# Nanobody variants against CheD 2

The target is the probable chemoreceptor glutamine deamidase CheD 2 (cheD2) from Syntrophus aciditrophicus.

Target sequence: MNSKAIKPSCEYFLLPGYIFMSPEPYLISTVVGSSVAVALWDADSKLGGMLSFLYPFRESSAESTAIYGNVAITYMVRMFREEGAKKKNLRSQIFGGAESDCCEADQIAHENVKTARSVLKKHGIKVISEDVGGRLGRKIVYNTFQNEALIYKVNTLRNSDWYPYDGQGRQA

Starting nanobody sequence: AVQLQASGGGFVQPGGSLRLSCAASGFTFSKYIMGWFRQAPGKEREFVSFINWSGGRTDYADSVKGRFTISRDNSKNTVYLQMNSLRAEDTATYYCAAKTRMVYTSSGTTYTEYDYWGQGTQVTVSS

Structure prediction before any mutation:
């Protein structure tokens, strides 16, 4: 057992509809296809987090959950502000929104990216990086302390061993 | 080594007050969410209260709202639970706990998974 107050080399696997935030250094792993992940980071305190959402927008509070982009982003911004973060010091990155030539999935991918941009702009939060669109899924490893992401493009997002250094699902 | 040392428990009459303290060492206190939990004999451990890193957000179990107040002093590495208007059903061992992460889910609350736990302090409310 380390004598430190925190776990060294902490990792977290982010599922859709979840928001994760920590002031400790974390490697946050996630997989996105037509879904979108948003990283948010406070440059002043190094507080970092990531969310993942499946669908762009919901207005009903009875069914409002973090699987919707507007809800997830608004809530994560509130979480950062409750810790004293100033909007001007927040930096965001947008990932995902892989497209298809057919049907509803392609439209959802586009609307997800559009929603992320719109909601972040509404809150006055700078988007410093995007890796969105295209036809390949993404495996993402986000370093919250350095505010840096590694992105691996993948042909399919099946329930299997698509991530290059899998083991990312062991964090609760 | 991480230590969470809870204290301030004791015997008190119904309607009385106690202030619990939890002194932390072995980690950077200001980077931890702190929580209070309690466990009565024969019952499962239950959430009482939590306070975020800055102290700007607190939450309470419905059973203690309006009677208990959580606070923290980051300069003393200490979290407190002020317990007022105590009732017999508040009798339990009270534990402090610490975590460095906050997770929001579709249920709208943080997970109860805490990384470190104190040894507890006994609170007994009886006439």
């Amino acid at each position: 057992m380390n004598s430190k107050a925190i776990k060294p080399s902490c990792e977290y696997f982010l599922l859709p509809g979840y928001i994760f935030m920590s002031p400790e250094p974390y490697l946050i792993s996630t997989v996105v296809g037509s879904s979108v992940a948003v990283a948010l980071w406070d440059a002043d305190s190094k507080l970092g987090g990531m969310l993942s959402f499946l669908y762009p927008f919901r207005e009903s509070s009875a069914e409002s959950t973090a699987i919707y982009g507007n809800v997830a982003i608004t809530y994560m911004v509130r979480m950062f502000r409750e810790e004293g973060a100033k909007k001007k010091n927040l930096r965001s990155q947008i990932f995902g929104g892989a497209e298809s030539d057919c049907c509803e999935a392609d439209q959802i991918a586009h609307e997800n990216v559009k929603t992320a941009r719109s909601v972040l702009k509404k809150h006055g939060i700078k988007v410093i990086s995007e890796d969105v669109g295209g036809r390949l899924g993404r495996k993402i490893v986000y370093n919250t302390f350095q505010n840096e992401a590694l992105i691996y493009k993948v042909n399919t997002l099946r329930n299997s061993d698509w991530y290059p250094y899998d083991g990312q699902g062991r964090q609760a | 080594a991480v230590q969470l040392q809870a204290s301030g428990g004791g015997f008190v009459q119904p309607g009385g007050s106690l202030r619990l303290s939890c002194a932390a060492s072995g980690f950077t206190f200001s980077k931890y969410i702190m929580g209070w939990f309690r466990q009565a004999p024969g019952k499962e451990r239950e959430f009482v209260s939590f306070i975020n890193w800055s102290g700007g957000r607190t939450d309470y179990a419905d059973s203690v709202k309006g009677r208990f107040t959580i606070s923290r002093d980051n300069s003393k590495n200490t979290v407190y639970l002020q317990m007022n208007s105590l009732r017999a059903e508040d009798t339990a061992t009270y534990y402090c706990a610490a975590k460095t992460r906050m997770v929001y889910t579709s249920s709208g609350t943080t997970y109860t998974e805490y990384d470190y736990w104190g040894q507890g302090t006994q609170v007994t409310v009886s006439s």

Every structure and every effect on binding described here is computed, not measured.

## CDR3 positions 106 and 102

The first design makes the edit S106V in the nanobody's CDR3 (numbering is sequential along each chain, not by an antibody scheme). The reference, meaning the best design so far, is the starting nanobody, which has no reliable modelled placement, so Ser106 has no assignable contacts. The predicted effect is neutral. With valine the placement remains uncertain, and the edit is dropped.

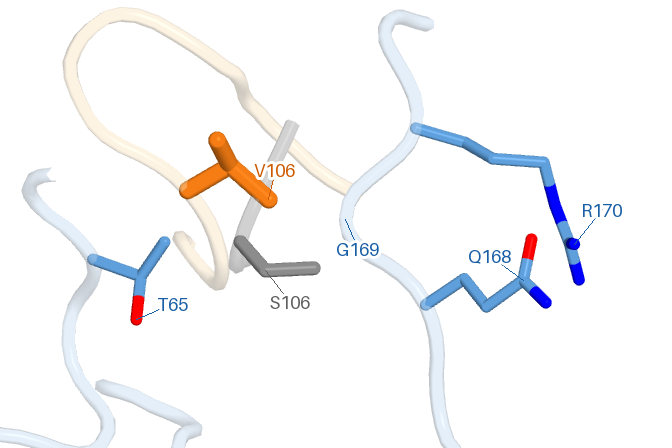
S106V, with the old side chain in gray, the new one in orange, and target residues Thr65, Gln168, Gly169 and Arg170 in blue. The close-ups each come from a single predicted structure, whose polar contacts are dashed; only those that persist from model to model count as bonds in the text.

S106G removes the side chain of the same serine. The predicted effect is positive, and this design becomes the reference. The nanobody now takes a defined position, with Gly106 just grazing the target loop at Ser64, Thr65 and Ala66. Glycine may allow a close approach or a backbone turn that serine and valine both hinder.

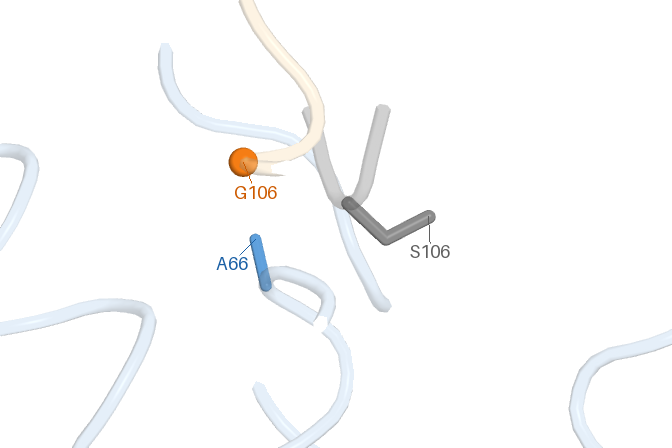
S106G near target Ala66, with the old binder laid onto the new pose.

M102I puts a branched side chain in place of binder Met102, which lies against Met79 on a target helix and forms a backbone-to-backbone hydrogen bond with Met21 on a target strand. Predicted stability is essentially unchanged, so methionine stays. Isoleucine keeps both interactions. Elsewhere, binder Arg101 gains hydrogen bonds to target Tyr26 and the Gln168 backbone, while binder Lys31, Ser54 and Tyr104 lose contacts, and these changes may offset each other.

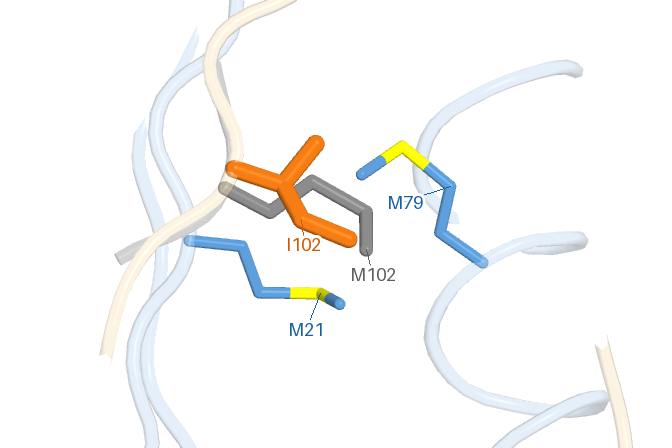
M102I beside target Met21 and Met79.

M102W places a much larger side chain at this contact with target Met79. Again the predicted effect is neutral, and the reference stands. Trp102 keeps the backbone bond and the Met79 contact without adding a partner, while binder Lys31 and Tyr104 lose touch with target Glu24 and Met79, respectively. The site seems to tolerate bulk without rewarding size alone.

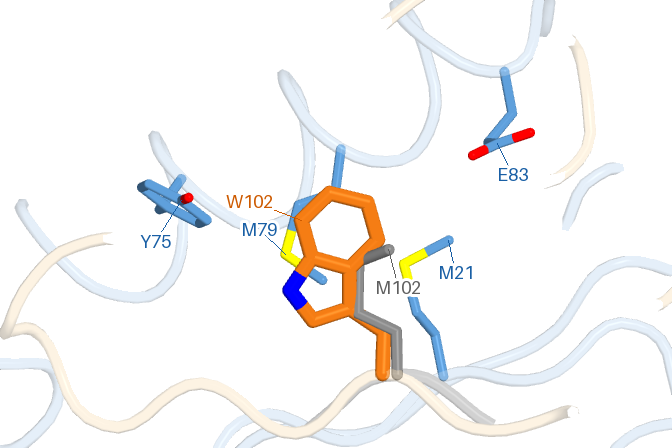
M102W among target Met21, Tyr75, Met79 and Glu83.

## CDR2 position 57 and the target helix

R57V replaces binder Arg57, which rests against target Glu82 and forms a salt bridge with it. The edit is predicted to destabilize the complex greatly and is not kept. The nanobody no longer has a dependable placement. Short, uncharged valine probably lacks both the reach and the polar tip needed to engage this helix.

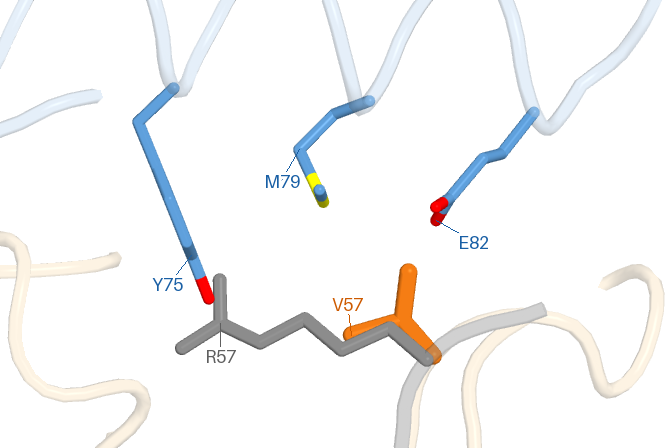
R57V with target Tyr75, Met79 and Glu82, the old binder superimposed on the new pose.

## CDR3 positions 100 to 102

In R101F, an aromatic ring replaces binder Arg101, whose side chain lies against target Phe20 and Tyr26. The prediction shows no appreciable change, and arginine is retained. Phe101 touches the same residues, which suggests that this position supplies contact surface and that its charge matters little.

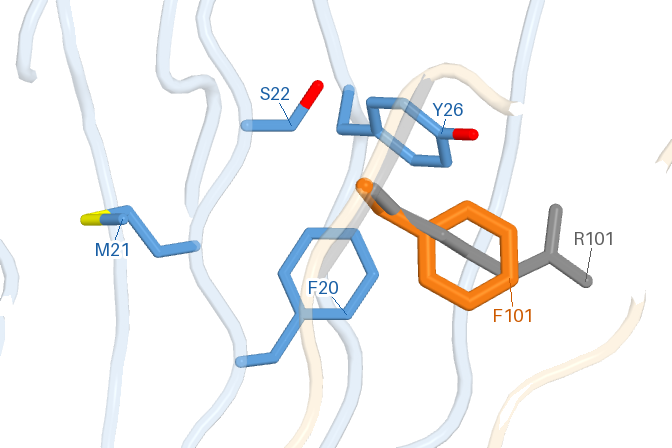
R101F beside target Phe20, Met21, Ser22 and Tyr26.

T100N alters the neighbouring binder residue. Thr100 makes a backbone hydrogen bond to target Ser22, touches Glu24 and hydrogen-bonds to Tyr26. The predicted effect is strongly negative, so threonine stays. With asparagine, the model cannot place the nanobody with confidence. Both residues are polar, but threonine holds a hydroxyl and a methyl close to the backbone, a shape that a longer amide probably cannot imitate.

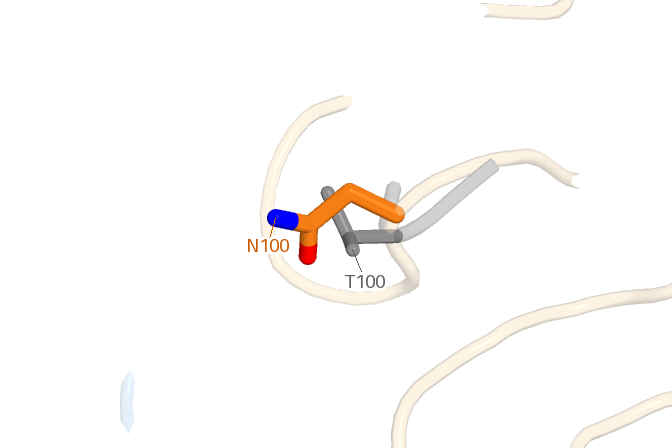
T100N, with the old binder laid onto the new pose and no target residue near enough to draw.

M102F returns to binder Met102, with its backbone bond to target Met21 and its contact with Met79. This edit is predicted to stabilize the complex, and the reference becomes S106G+M102F. Phe102 keeps both interactions and also reaches target Tyr75. Target Met79 gains a contact with binder Arg57 and loses the one with binder Tyr104. A phenyl ring plausibly fits the hydrophobic surface of Tyr75 and Met79 better than methionine, isoleucine or tryptophan, none of which makes the Tyr75 contact.

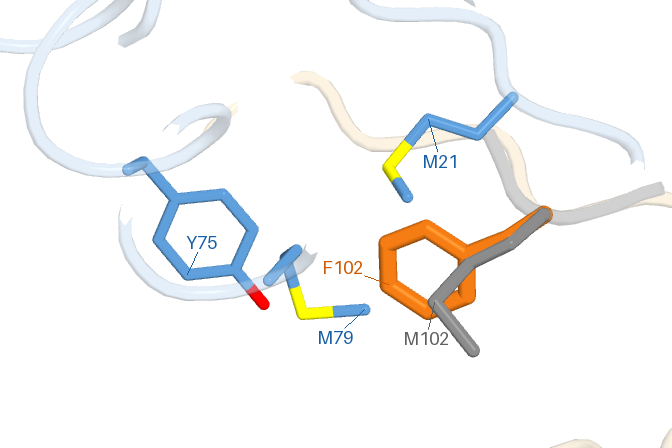
M102F with target Met21, Tyr75 and Met79.

## Around target Met79 and Glu83

W53Y exchanges one aromatic residue for another in CDR2. Binder Trp53 spreads across target Met21, Ser22, Pro23, Leu47 and Glu83. A large destabilization is predicted, and the edit is discarded. The tyrosine variant has no well-defined position on the target. The broad indole of tryptophan spans strand, loop and helix residues, and a single ring is likely too small to do the same.

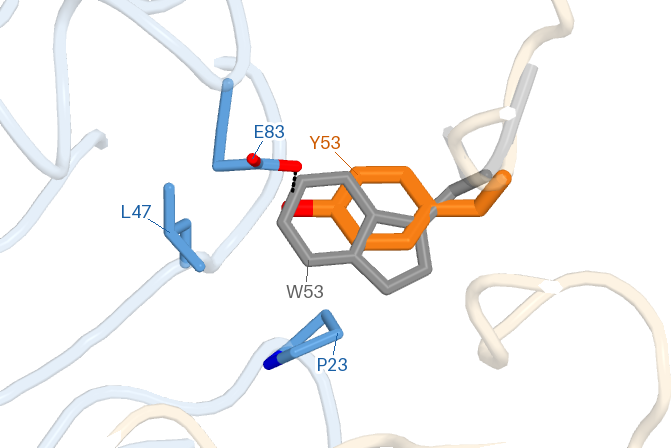
W53Y near target Pro23, Leu47 and Glu83, with the old binder overlaid on the new pose.

R57K changes the shape of binder residue 57 while keeping its positive charge. In the current reference, Arg57 hydrogen-bonds to target Tyr75 and leans on Met79. The predicted effect is negative, so arginine remains. Lys57 forms a salt bridge with target Glu82 instead. Binder Trp53 loses contact with target Met21 and Ser22, and binder Ser54 loses its backbone hydrogen bond to Glu83, although binder Tyr32 and Thr100 gain contacts. Taken with the valine result, this suggests that length and charge do only part of the job, and that arginine's flat guanidinium group matters too.

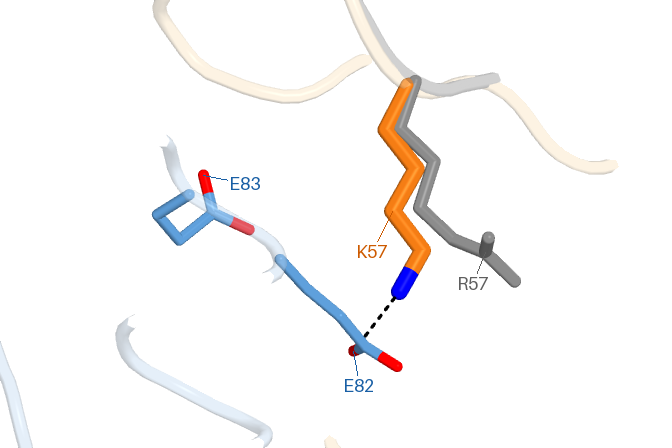
R57K with target Glu82 and Glu83, the old binder laid onto the new pose.

F102Y adds a hydroxyl to the binder ring that touches target Tyr75 and Met79. The predicted effect is probably negative, and Phe102 is kept. Tyr102 retains the backbone bond to Met21 and the Met79 contact but loses Tyr75, and binder Arg57 also parts from Met79. New hydrogen bonds link binder Arg101 to target Tyr26 and binder Thr109 to target Tyr18. The hydroxyl may be awkward to accommodate on this hydrophobic patch.

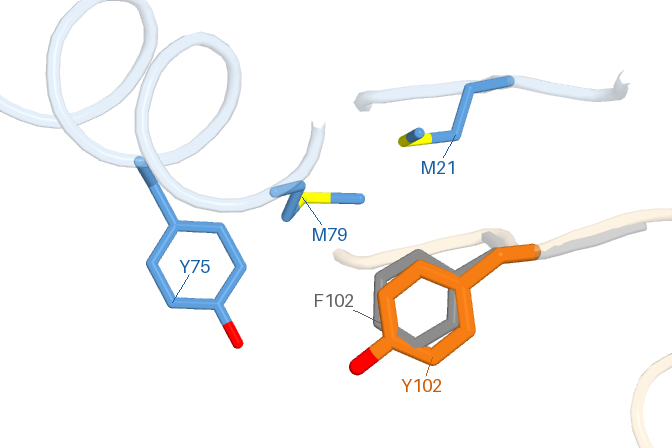
F102Y beside target Met21, Tyr75 and Met79.

N52T edits binder Asn52 in CDR2, which hydrogen-bonds to target Glu83. The predicted effect is large and positive, making S106G+M102F+N52T the reference. Thr52 also hydrogen-bonds to Glu83, and the only other change is that binder Trp53 loses contact with target Ser22. The contacts therefore do not explain the gain. One possibility is that the branched threonine steadies the loop carrying Trp53 and Ser54.

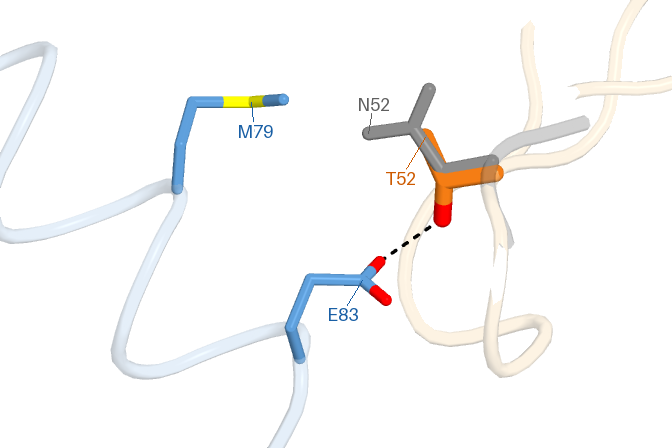
N52T near target Met79 and Glu83.

## The target loop around Glu24

K31M removes the charge from binder Lys31 in CDR1, which lies along target Pro23 and Glu24. It is predicted to destabilize the complex, and lysine stays. Met31 touches the same residues, so the contacts alone give no reason. Lysine may benefit from attraction to the acidic Glu24 even without a salt bridge.

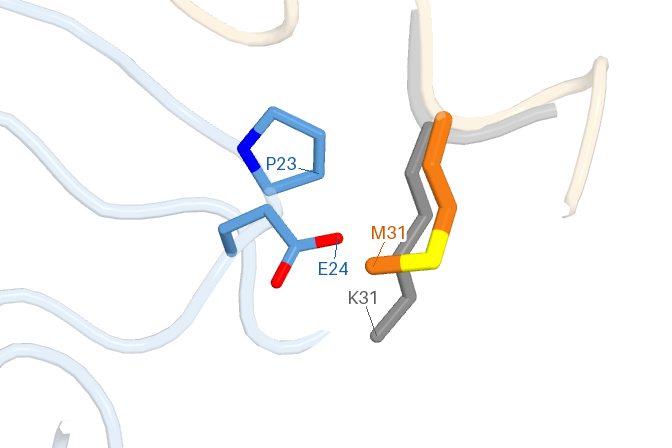
K31M beside target Pro23 and Glu24.

T100D introduces a negative charge at binder Thr100, which now hydrogen-bonds to target Ser22 through both backbone and side chain and nestles against Glu24 and Tyr26. The predicted effect is strongly negative, and the reference is unchanged. Asp100 holds no lasting contact with the target, and the nanobody shifts. Binder Lys31, Thr52 and Trp53 lose their respective links to target Pro23, Glu83 and Met21. Trp53 now meets target Glu82, while binder Arg57 ends up against the like-charged target Arg78. Repulsion from Glu24 may contribute, but neutral asparagine also fares badly, so the loss of threonine's compact shape and hydroxyl is the likelier common cause.

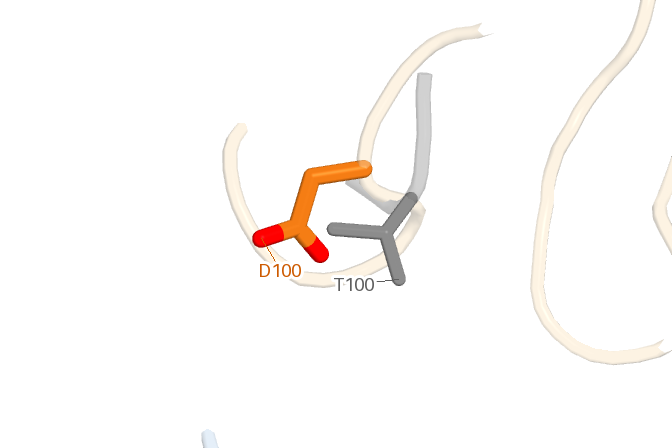
T100D, with the old binder superimposed on the new pose and no target residue close enough to show.

## The interface as a whole

The best design overall is N52T+M102F+S106G. It has a confidently modelled interface, and its edits together are predicted to stabilize the complex greatly relative to the start.

Final sequence: AVQLQASGGGFVQPGGSLRLSCAASGFTFSKYIMGWFRQAPGKEREFVSFITWSGGRTDYADSVKGRFTISRDNSKNTVYLQMNSLRAEDTATYYCAAKTRFVYTGSGTTYTEYDYWGQGTQVTVSS

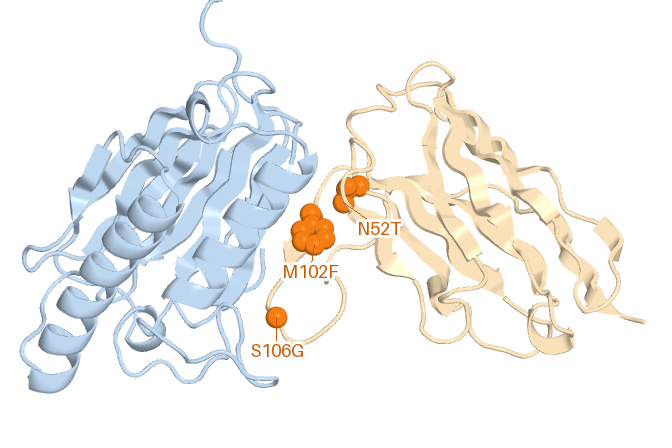
The whole final complex, with the target in pale blue, the binder in pale orange and the side chains that differ from the start as orange spheres.

The predictions favor a CDR3 that pairs its backbone with the target's: binder Phe102 with Met21, Tyr104 with Ile19, and Thr105 with Ala66. Alongside these bonds, binder Val103 sits against target Tyr12, Tyr18 and Phe20, although no design tests positions 103 to 105. The preferred side chains are threonine at 100, fitted against target Ser22, Glu24 and Tyr26, and phenylalanine at 102, spanning target Tyr75 and Met79. Glycine does best at 106, while 101 accepts either arginine or phenylalanine.

In CDR2, the predictions favor threonine at 52, which joins Ser54 in hydrogen-bonding to target Glu83, a broad tryptophan at 53, and arginine at 57 against the target helix. In CDR1 they favor lysine at 31, near target Glu24.

They weigh most heavily against asparagine or aspartate at 100, tyrosine at 53 and valine at 57. They also disfavor lysine at 57, methionine at 31 and probably tyrosine at 102. Several of these edits look conservative, so on this surface a side chain's exact shape appears to matter as much as its chemical class.